# Recognizing PTS sugar transporter subunit IIA with a minibinder

The site on PTS sugar transporter subunit IIA posed a problem of mixed chemistry. Nonpolar side chains lay among charges, hydroxyls and backbone groups, and a binder had to displace water from this surface without leaving polar atoms unpaired.

Target sequence: MTLTDALERDYIKVPLQARTKNAIIEELVEVLIKNRPTYNHEEILSAVLAREVLGSTGLADGVAIPHAKTAAVDKIALVMGITPEPIDFKAQDGKGSQLFFLVLAPEKESSAYIELLASIARATSSSVVRRLMVKAHTPDEVLQLLLD

Starting minibinder, 94 residues: MSEIERFLELIQKILDELEEENEEEFKEFVIELLELAVKDAEDYFDETAEDIVETYKEKSEGEMDEDLFDELYEFMYENRGNTKLFKILINILR

This is the structural model for those sequences.
Amino acid sequence: MTLTDALERDYIKVPLQARTKNAIIEELVEVLIKNRPTYNHEEILSAVLAREVLGSTGLADGVAIPHAKTAAVDKIALVMGITPEPIDFKAQDGKGSQLFFLVLAPEKESSAYIELLASIARATSSSVVRRLMVKAHTPDEVLQLLLD
Amino acid sequence: MSEIERFLELIQKILDELEEENEEEFKEFVIELLELAVKDAEDYFDETAEDIVETYKEKSEGEMDEDLFDELYEFMYENRGNTKLFKILINILR
């Protein structure tokens, strides 16, 4: 599963309103639940927050990929969000994060999950793309930048 | 970001060759190598990592392409001492 396969307009929120790590995660989960209302909100939120406690999912260069493997989802789900200012996600490079990719996967989909993460890393590897992304105002602008 | 991308693409290639039931054992093996690389910094990686790799190769008995395995080892060696990178990779896999 690639980023092109996974990313949908209704799963993109620009801008995110939250300004702290846990609030960002909660806001992204709310987008997921809005689009998949049969999913258990508390179970998913708990899974992502518990995973984050084990180690920060702030990657590098302003990109963070909060994620969890959980039986609460029946297929891989991707939600994307952008903050107008950098947020401290405790990234190992010491930089604040602005591009957020929430990924939920069933417990036994390691290959598809890793493929999606590789696709996200590839799409966000260009500093020009990252700079344009943080200036995006609509989900359509995000799709245009990531899928072209 | 480029080393993260390279790592994830390599892991994806290896996982694509494994049976689904063997994917978690492989991920645990890679996490073990990364944790060693973080703990050992630069001094122990070559010696102890070789033991871990050889143990996994014996258990896997040809489930994984040897060239891909060598690429994984070379990636770890080329980035030895980069504990920030290895911590990121652990957090991605875990």

All structures and binding effects here were computed and would need confirmation by experiment.

Initially, the binder's helix 1 followed the target helix from Ser110 to Arg122, helix 2 met Ser110 and Lys69, and helix 5 lay against the loop around Leu59. Each candidate was made from the best design so far. All mutations were in the binder; other residues named belong to the target unless stated otherwise.

## The target helix and the neighboring Leu59 loop

The first candidate combined leucine 8 to tryptophan, glutamine 12 to leucine and glutamate 20 to glutamine, and its predicted affinity fell far below that of the starting design. The binder's Leu8 had rested against Ile114, Leu117 and Ala118, its Gln12 had met Glu115, and its Glu20 had grazed Lys108. The mutant could not be placed reliably on the target. Tryptophan may have been too bulky, but its effect was not isolated.

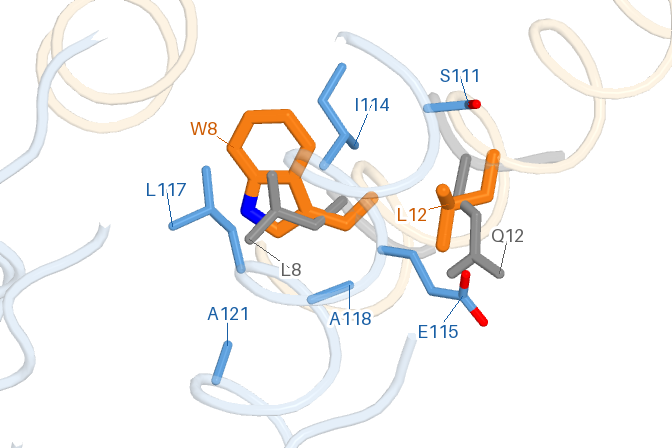
Leucine 8 to tryptophan and glutamine 12 to leucine near Ile114, Glu115 and Leu117, with old side chains gray, new ones orange and target residues blue. Here and below, any dashes link polar atoms that lie close in one sampled model; the text goes by what most predictions agree on, which may be fewer bonds.

With glutamate 5 to leucine, lysine 87 to arginine and isoleucine 92 to leucine, predicted binding far surpassed that of the starting design. Position 5 extended its reach from Arg122 to Ala118 and Ala121, while position 87 stayed against Gln92. The binder's Leu92 added Leu117, preserving contact with Leu59 and a backbone hydrogen bond to Tyr113. Fuller burial of nonpolar surface was a plausible cause, although no single mutation could be credited. All three were carried forward.

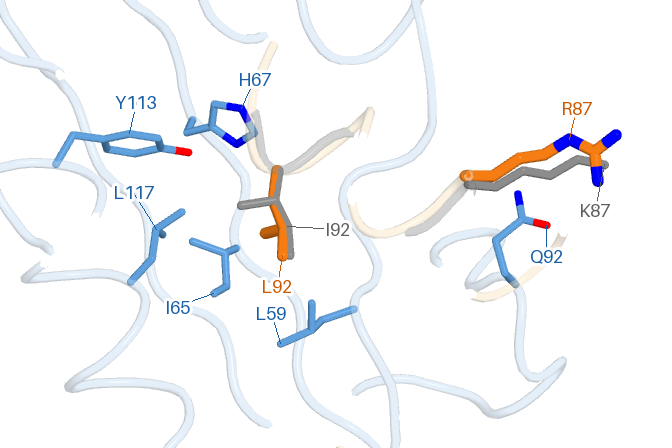
Isoleucine 92 to leucine and lysine 87 to arginine, with Leu59, Gln92, Tyr113 and Leu117.

Carrying isoleucine 4 to phenylalanine, lysine 27 to arginine and arginine 94 to glutamate, the binder was expected to bind far less avidly than the best design so far. The phenylalanine touched Ala121 as well as Leu59, while the binder's Met1 lost both, along with Ser125, suggesting competition for space. Position 27 remained positively charged beside Lys69, and position 94 settled against Arg51. The candidate was discarded.

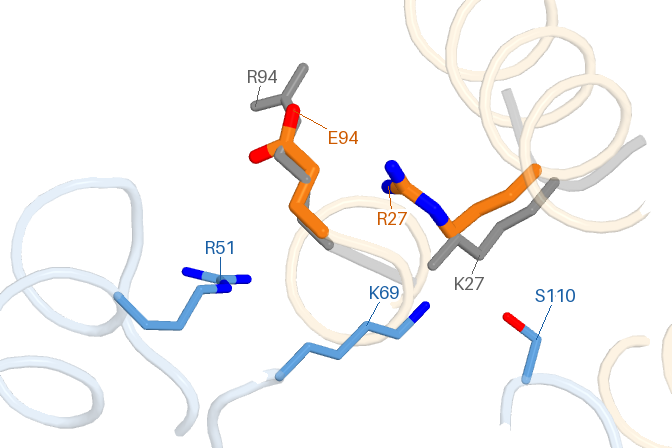
Lysine 27 to arginine and arginine 94 to glutamate, with Arg51, Lys69 and Ser110.

For aspartate 16 to asparagine, computed binding showed no clear movement. The amide formed a hydrogen bond to Ser111, which aspartate had only brushed. That bond may simply have replaced one to water, and the aspartate stayed.

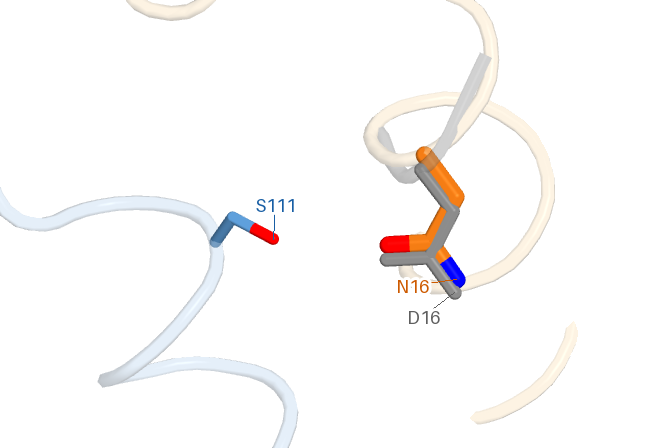
Aspartate 16 to asparagine beside Ser111.

When introduced together, isoleucine 11 to leucine, arginine 87 to lysine and leucine 92 to phenylalanine greatly impaired predicted binding. Position 11 still met Ile114, and the phenylalanine added Thr57, Ile65 and His67. However, position 87 let go of Gln92, the binder's Ile88 left Leu59, and its Glu24 lost a salt bridge with Lys69. The ring may have gained its contacts at the expense of others. None of these mutations was kept.

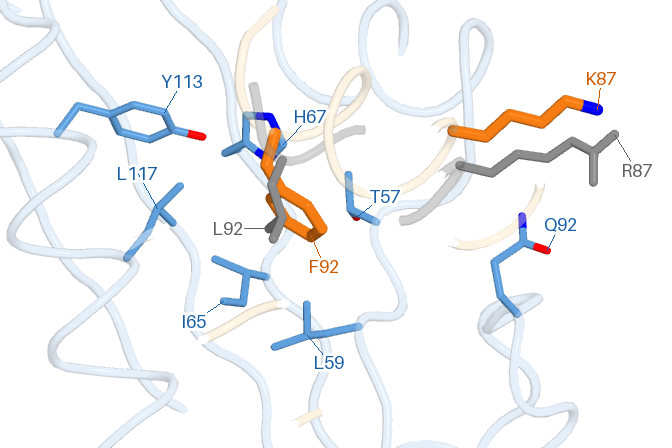
Leucine 92 to phenylalanine and arginine 87 to lysine, with Thr57, Leu59, Ile65, His67 and Gln92.

The binder was next modified by leucine 5 to valine, and its modelled affinity held steady. Valine retained Ala121 and Arg122 without reaching Ala118, so that last contact appeared dispensable. Leucine remained in place.

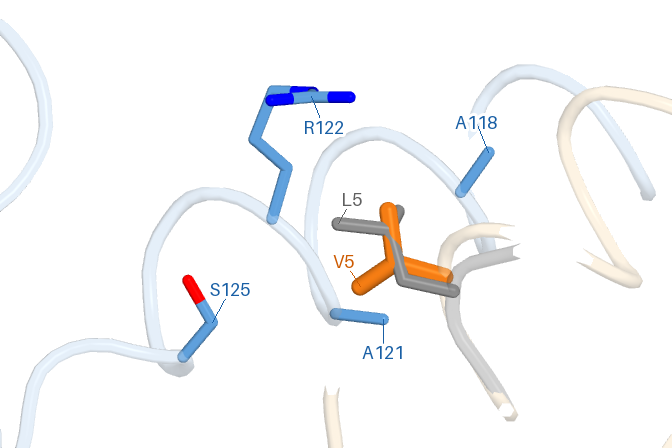
Leucine 5 to valine beside Ala118, Ala121 and Arg122.

## The Ser110 and Gln92 flanks

Predicted binding by the lysine 27 to valine candidate surpassed that of the best design so far. Lysine had held a positive charge near Lys69, whereas the neutral valine lay against Ser110. Nearby, the binder's Glu24 exchanged its Lys69 salt bridge for contact with Lys108 and hydrogen bonds to the backbone of Glu109 and Ser110, and its Glu23 lost a bond to the Ser111 backbone. Relief of repulsion and this rearrangement may both have helped. Valine was carried forward.

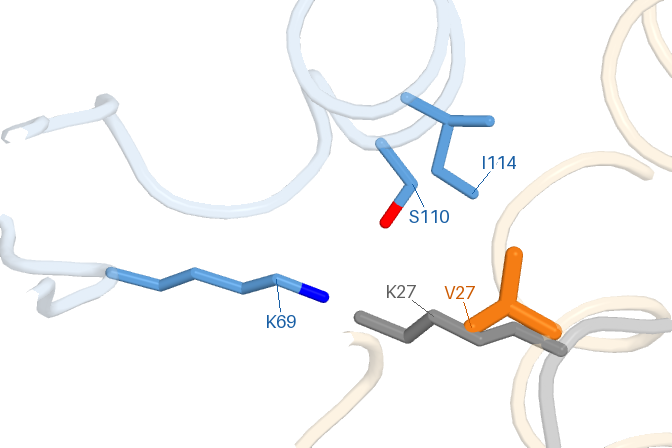
Lysine 27 to valine, with Lys69, Ser110 and Ile114.

With isoleucine 88 to glutamate, the binder was expected to hold the target less avidly. Isoleucine had spanned Leu59 and Gln92, but glutamate kept only Gln92. The binder's Met1, Arg87 and Asn91 also lost touch with Ser125, Gln92 and Ser56, respectively. A carboxylate is a poor partner for leucine, though the wider loosening may have mattered as much. Isoleucine was retained.

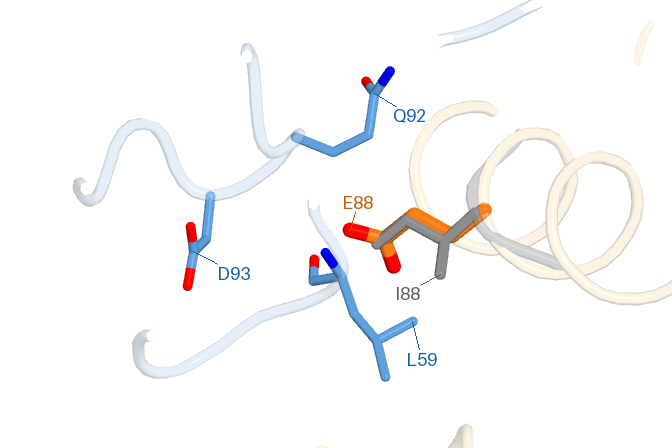
Isoleucine 88 to glutamate near Leu59, Gln92 and Asp93.

For leucine 15 to tyrosine, the direction of predicted binding was downward. Tyrosine kept the leucine's contacts with Ser111 and Ile114 and added Ser110, so the contacts did not explain the decline. The mutation was dropped.

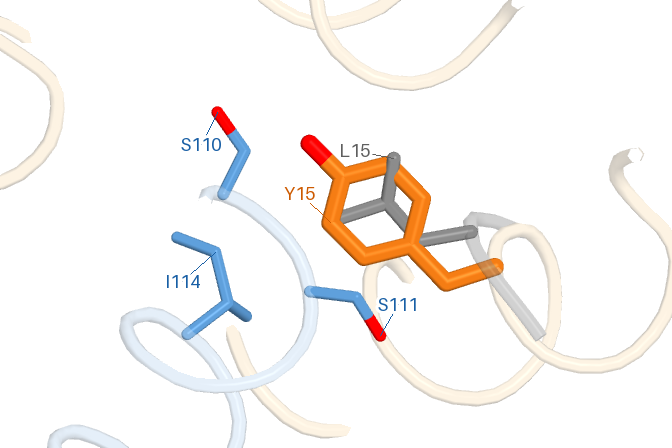
Leucine 15 to tyrosine beside Ser110, Ser111 and Ile114.

Introducing methionine 1 to valine, glutamine 12 to isoleucine and isoleucine 88 to tryptophan severely weakened computed binding. Methionine had reached Leu59, Val63, Ala121 and Ser125, while the shorter valine found no lasting partner. Position 12 gained Ile114 as the binder's Leu15 lost it, and the tryptophan gained Gly58 as the binder's Asn91 drew back from Ser56. Uncovering the methionine's patch possibly contributed, and the candidate was set aside.

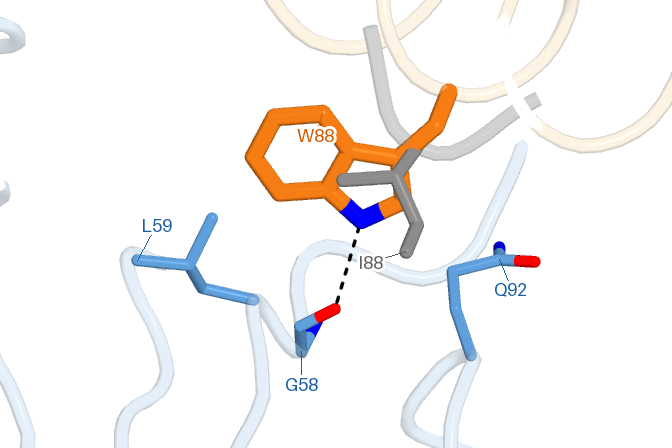
Isoleucine 88 to tryptophan, with Gly58, Leu59 and Gln92.

The mutation valine 27 to isoleucine left predicted affinity about level. Isoleucine only skimmed Ser110 and Ile114. The binder's Glu24 lost its bond to Glu109, and its Leu93 parted from Lys69 and Ile114. Valine stayed, but the tie suggested that removing the positive charge had mattered more than the exact fit.

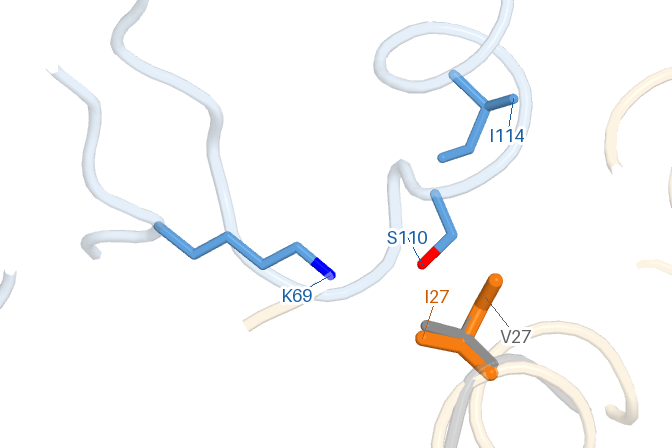
Valine 27 to isoleucine, with Lys69, Ser110 and Ile114.

## The polar contacts and the face of helix 1

With isoleucine 11 to tryptophan, glutamate 24 to threonine and asparagine 91 to isoleucine, modelled binding trailed far behind the best design so far. Tryptophan still met Ile114, but threonine lost the glutamate's hold on Lys108, Glu109 and Ser110. Position 91 kept its backbone hydrogen bonds to Arg51 and His67, yet exchanged Gly55 and Ser56 for Thr57 and Gln92, having no amide to offer the Ser56 backbone. The binder's Met1 and Ile4 also left Leu59. New hydrogen bonds from its Gln12 and Glu23 apparently could not compensate, and nothing was carried forward.

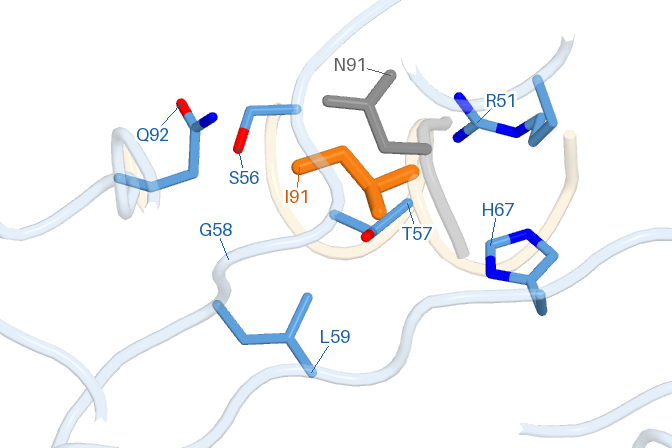
Asparagine 91 to isoleucine among Arg51, Ser56, Thr57, His67 and Gln92.

Given glutamine 12 to alanine, leucine 15 to methionine and threonine 55 to glutamate, the binder was predicted to bind much as before. Alanine gave up Glu115, methionine added Ser110 to the contacts with Ser111 and Ile114, and binder position 55 remained unengaged. A flexible nonpolar chain thus seemed acceptable at position 15, at least in this combination. The candidate was not adopted.

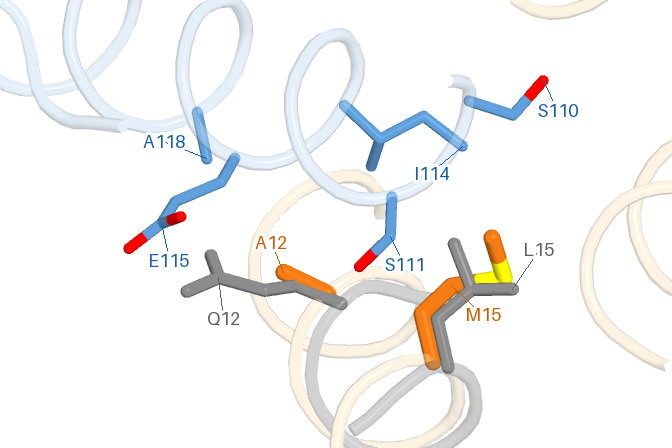
Leucine 15 to methionine and glutamine 12 to alanine, with Ser110, Ser111, Ile114 and Glu115.

For leucine 15 to aspartate, glutamate 24 to tryptophan and asparagine 91 to isoleucine, computed binding moved steeply downward. Aspartate scarcely reached the surface that leucine had covered, tryptophan leaned on Lys69 in place of the glutamate's hydrogen bonds, and position 91 again lost Ser56. The whole binder shifted, its Met1 and Ile4 leaving Leu59. Polarity was arguably mismatched at all three positions, but their shares could not be separated, and all were discarded.

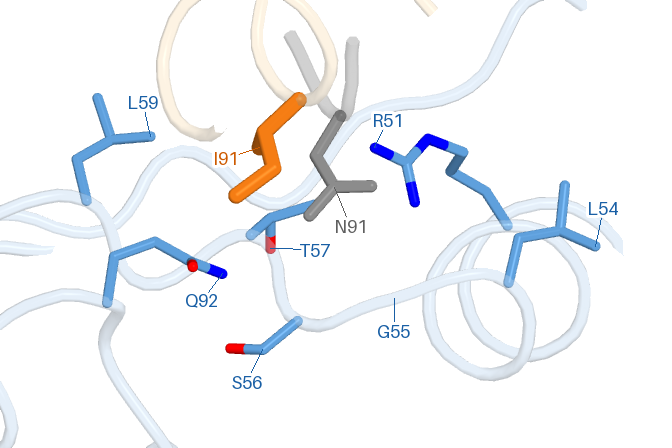
Asparagine 91 to isoleucine near Arg51, Ser56, Thr57, Leu59 and Gln92.

Once introduced, isoleucine 4 to tyrosine, leucine 5 to tyrosine and glutamine 12 to lysine impaired predicted binding. Each position kept its partners, and they added Ala121, Ser125 and Ser111, respectively. The binder's Met1, however, lost Leu59, Val63 and Ser125. As with phenylalanine earlier, a ring at position 4 coincided with displacement of the methionine, which suggested crowding. The best design so far stood.

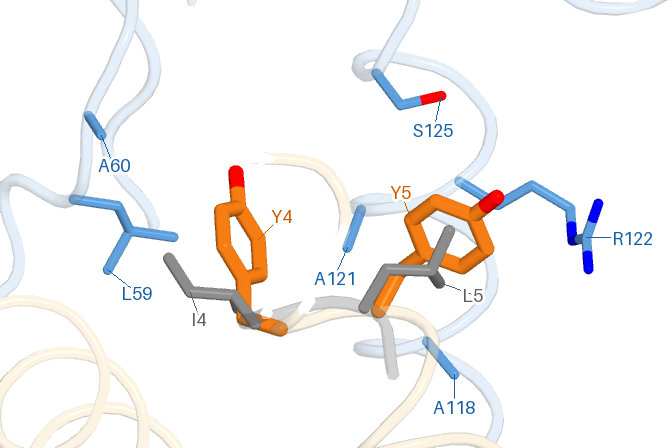
Leucine 5 to tyrosine and isoleucine 4 to tyrosine, with Leu59, Ala121, Arg122 and Ser125.

## Helix 5 and the rim at Arg51 and Gln92

The binder then received alanine 41 to proline, threonine 83 to serine and isoleucine 88 to glutamate, and its predicted affinity held steady. Positions 41 and 83 had no stable target partner before or after. Position 88 again lost Leu59, but this time the binder's Met1 and Arg87 kept their contacts. That may explain why the glutamate cost less than it had alone. The mutations were not retained.

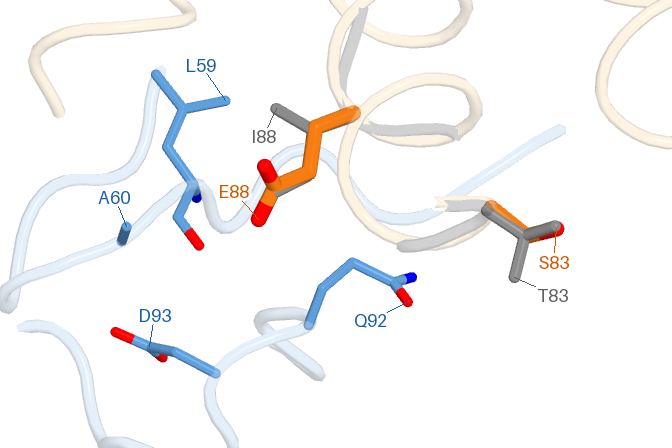
Isoleucine 88 to glutamate and threonine 83 to serine, with Leu59, Gln92 and Asp93.

Computed binding by the arginine 94 to glutamine candidate resembled that of the best design so far. Arginine had made only glancing contact with Arg51 and His67, whereas glutamine bonded to Arg51 through its backbone. A hydrogen bond at the chain's end perhaps offered little net gain, and arginine stayed.

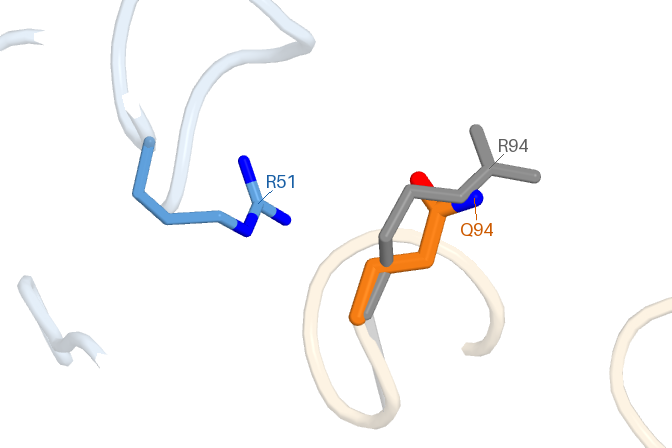
Arginine 94 to glutamine beside Arg51.

With glutamate 23 to lysine, isoleucine 88 to glutamate and isoleucine 90 to leucine, the binder was expected to bind about as avidly as before. The new lysine settled against Ser111, position 88 lost Leu59, and position 90 lost a faint contact with Arg51. Elsewhere, the binder's Lys84 reached Asp93 and its Glu24 pressed against Ser110, while its Asn91 lost the bond to His67. Gains and losses may have cancelled, and the candidate was not taken up.

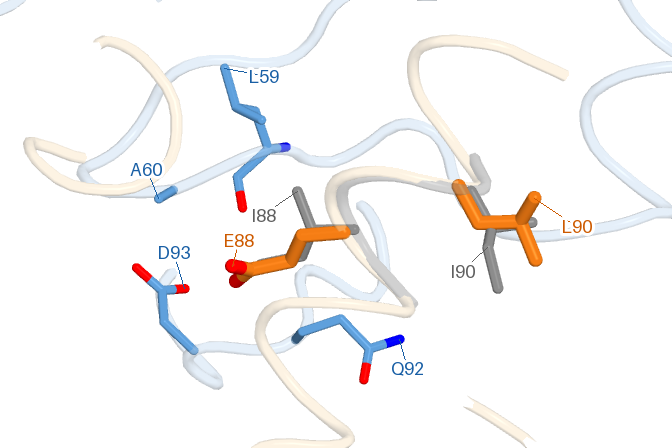
Isoleucine 88 to glutamate and isoleucine 90 to leucine, with Leu59, Gln92 and Asp93.

## The interface as a whole

The best design overall carried glutamate 5 to leucine, lysine 27 to valine, lysine 87 to arginine and isoleucine 92 to leucine. Its interface was modelled with confidence, and its predicted binding far exceeded that of the starting design.

Final sequence: MSEILRFLELIQKILDELEEENEEEFVEFVIELLELAVKDAEDYFDETAEDIVETYKEKSEGEMDEDLFDELYEFMYENRGNTKLFRILINLLR

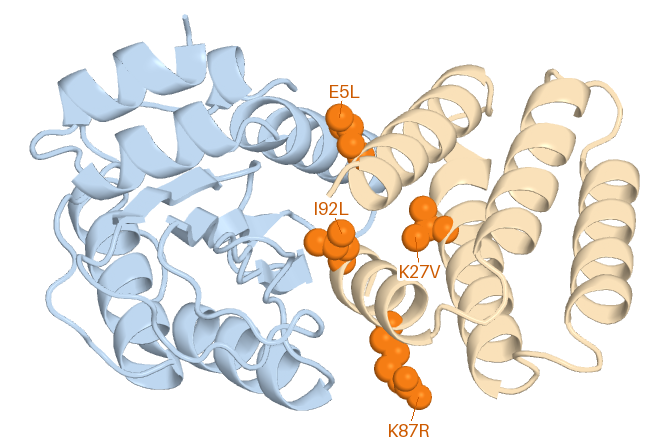
The final complex, with the target pale blue, the binder pale orange and the mutated side chains as orange spheres.

The predictions favored an aliphatic face over Leu59, Ile114, Leu117, Ala118 and Ala121. On the binder, this meant methionine at position 1, isoleucine at 4, 11 and 88, and leucine at 5, 8, 15 and 92, with valine also serving at 5. Position 27, near Lys69, was better as valine or isoleucine than as lysine. Polar contacts bordered this face: the binder's Glu24 bonded to Glu109 and Ser110, its Asn91 bonded to Ser56, and its Glu9, never varied, paired with Arg122. The backbone of binder residues 91 to 93 supplied further hydrogen bonds.

The predictions disfavored tyrosine at position 15 and, less consistently, glutamate at 88. They also went against aromatic rings elsewhere on the face, shortening the binder's Met1, and replacing its Glu24 and Asn91, although that evidence came only from combined mutations. Added contacts alone were a poor guide to predicted affinity, since larger side chains often gained partners while their neighbors lost them.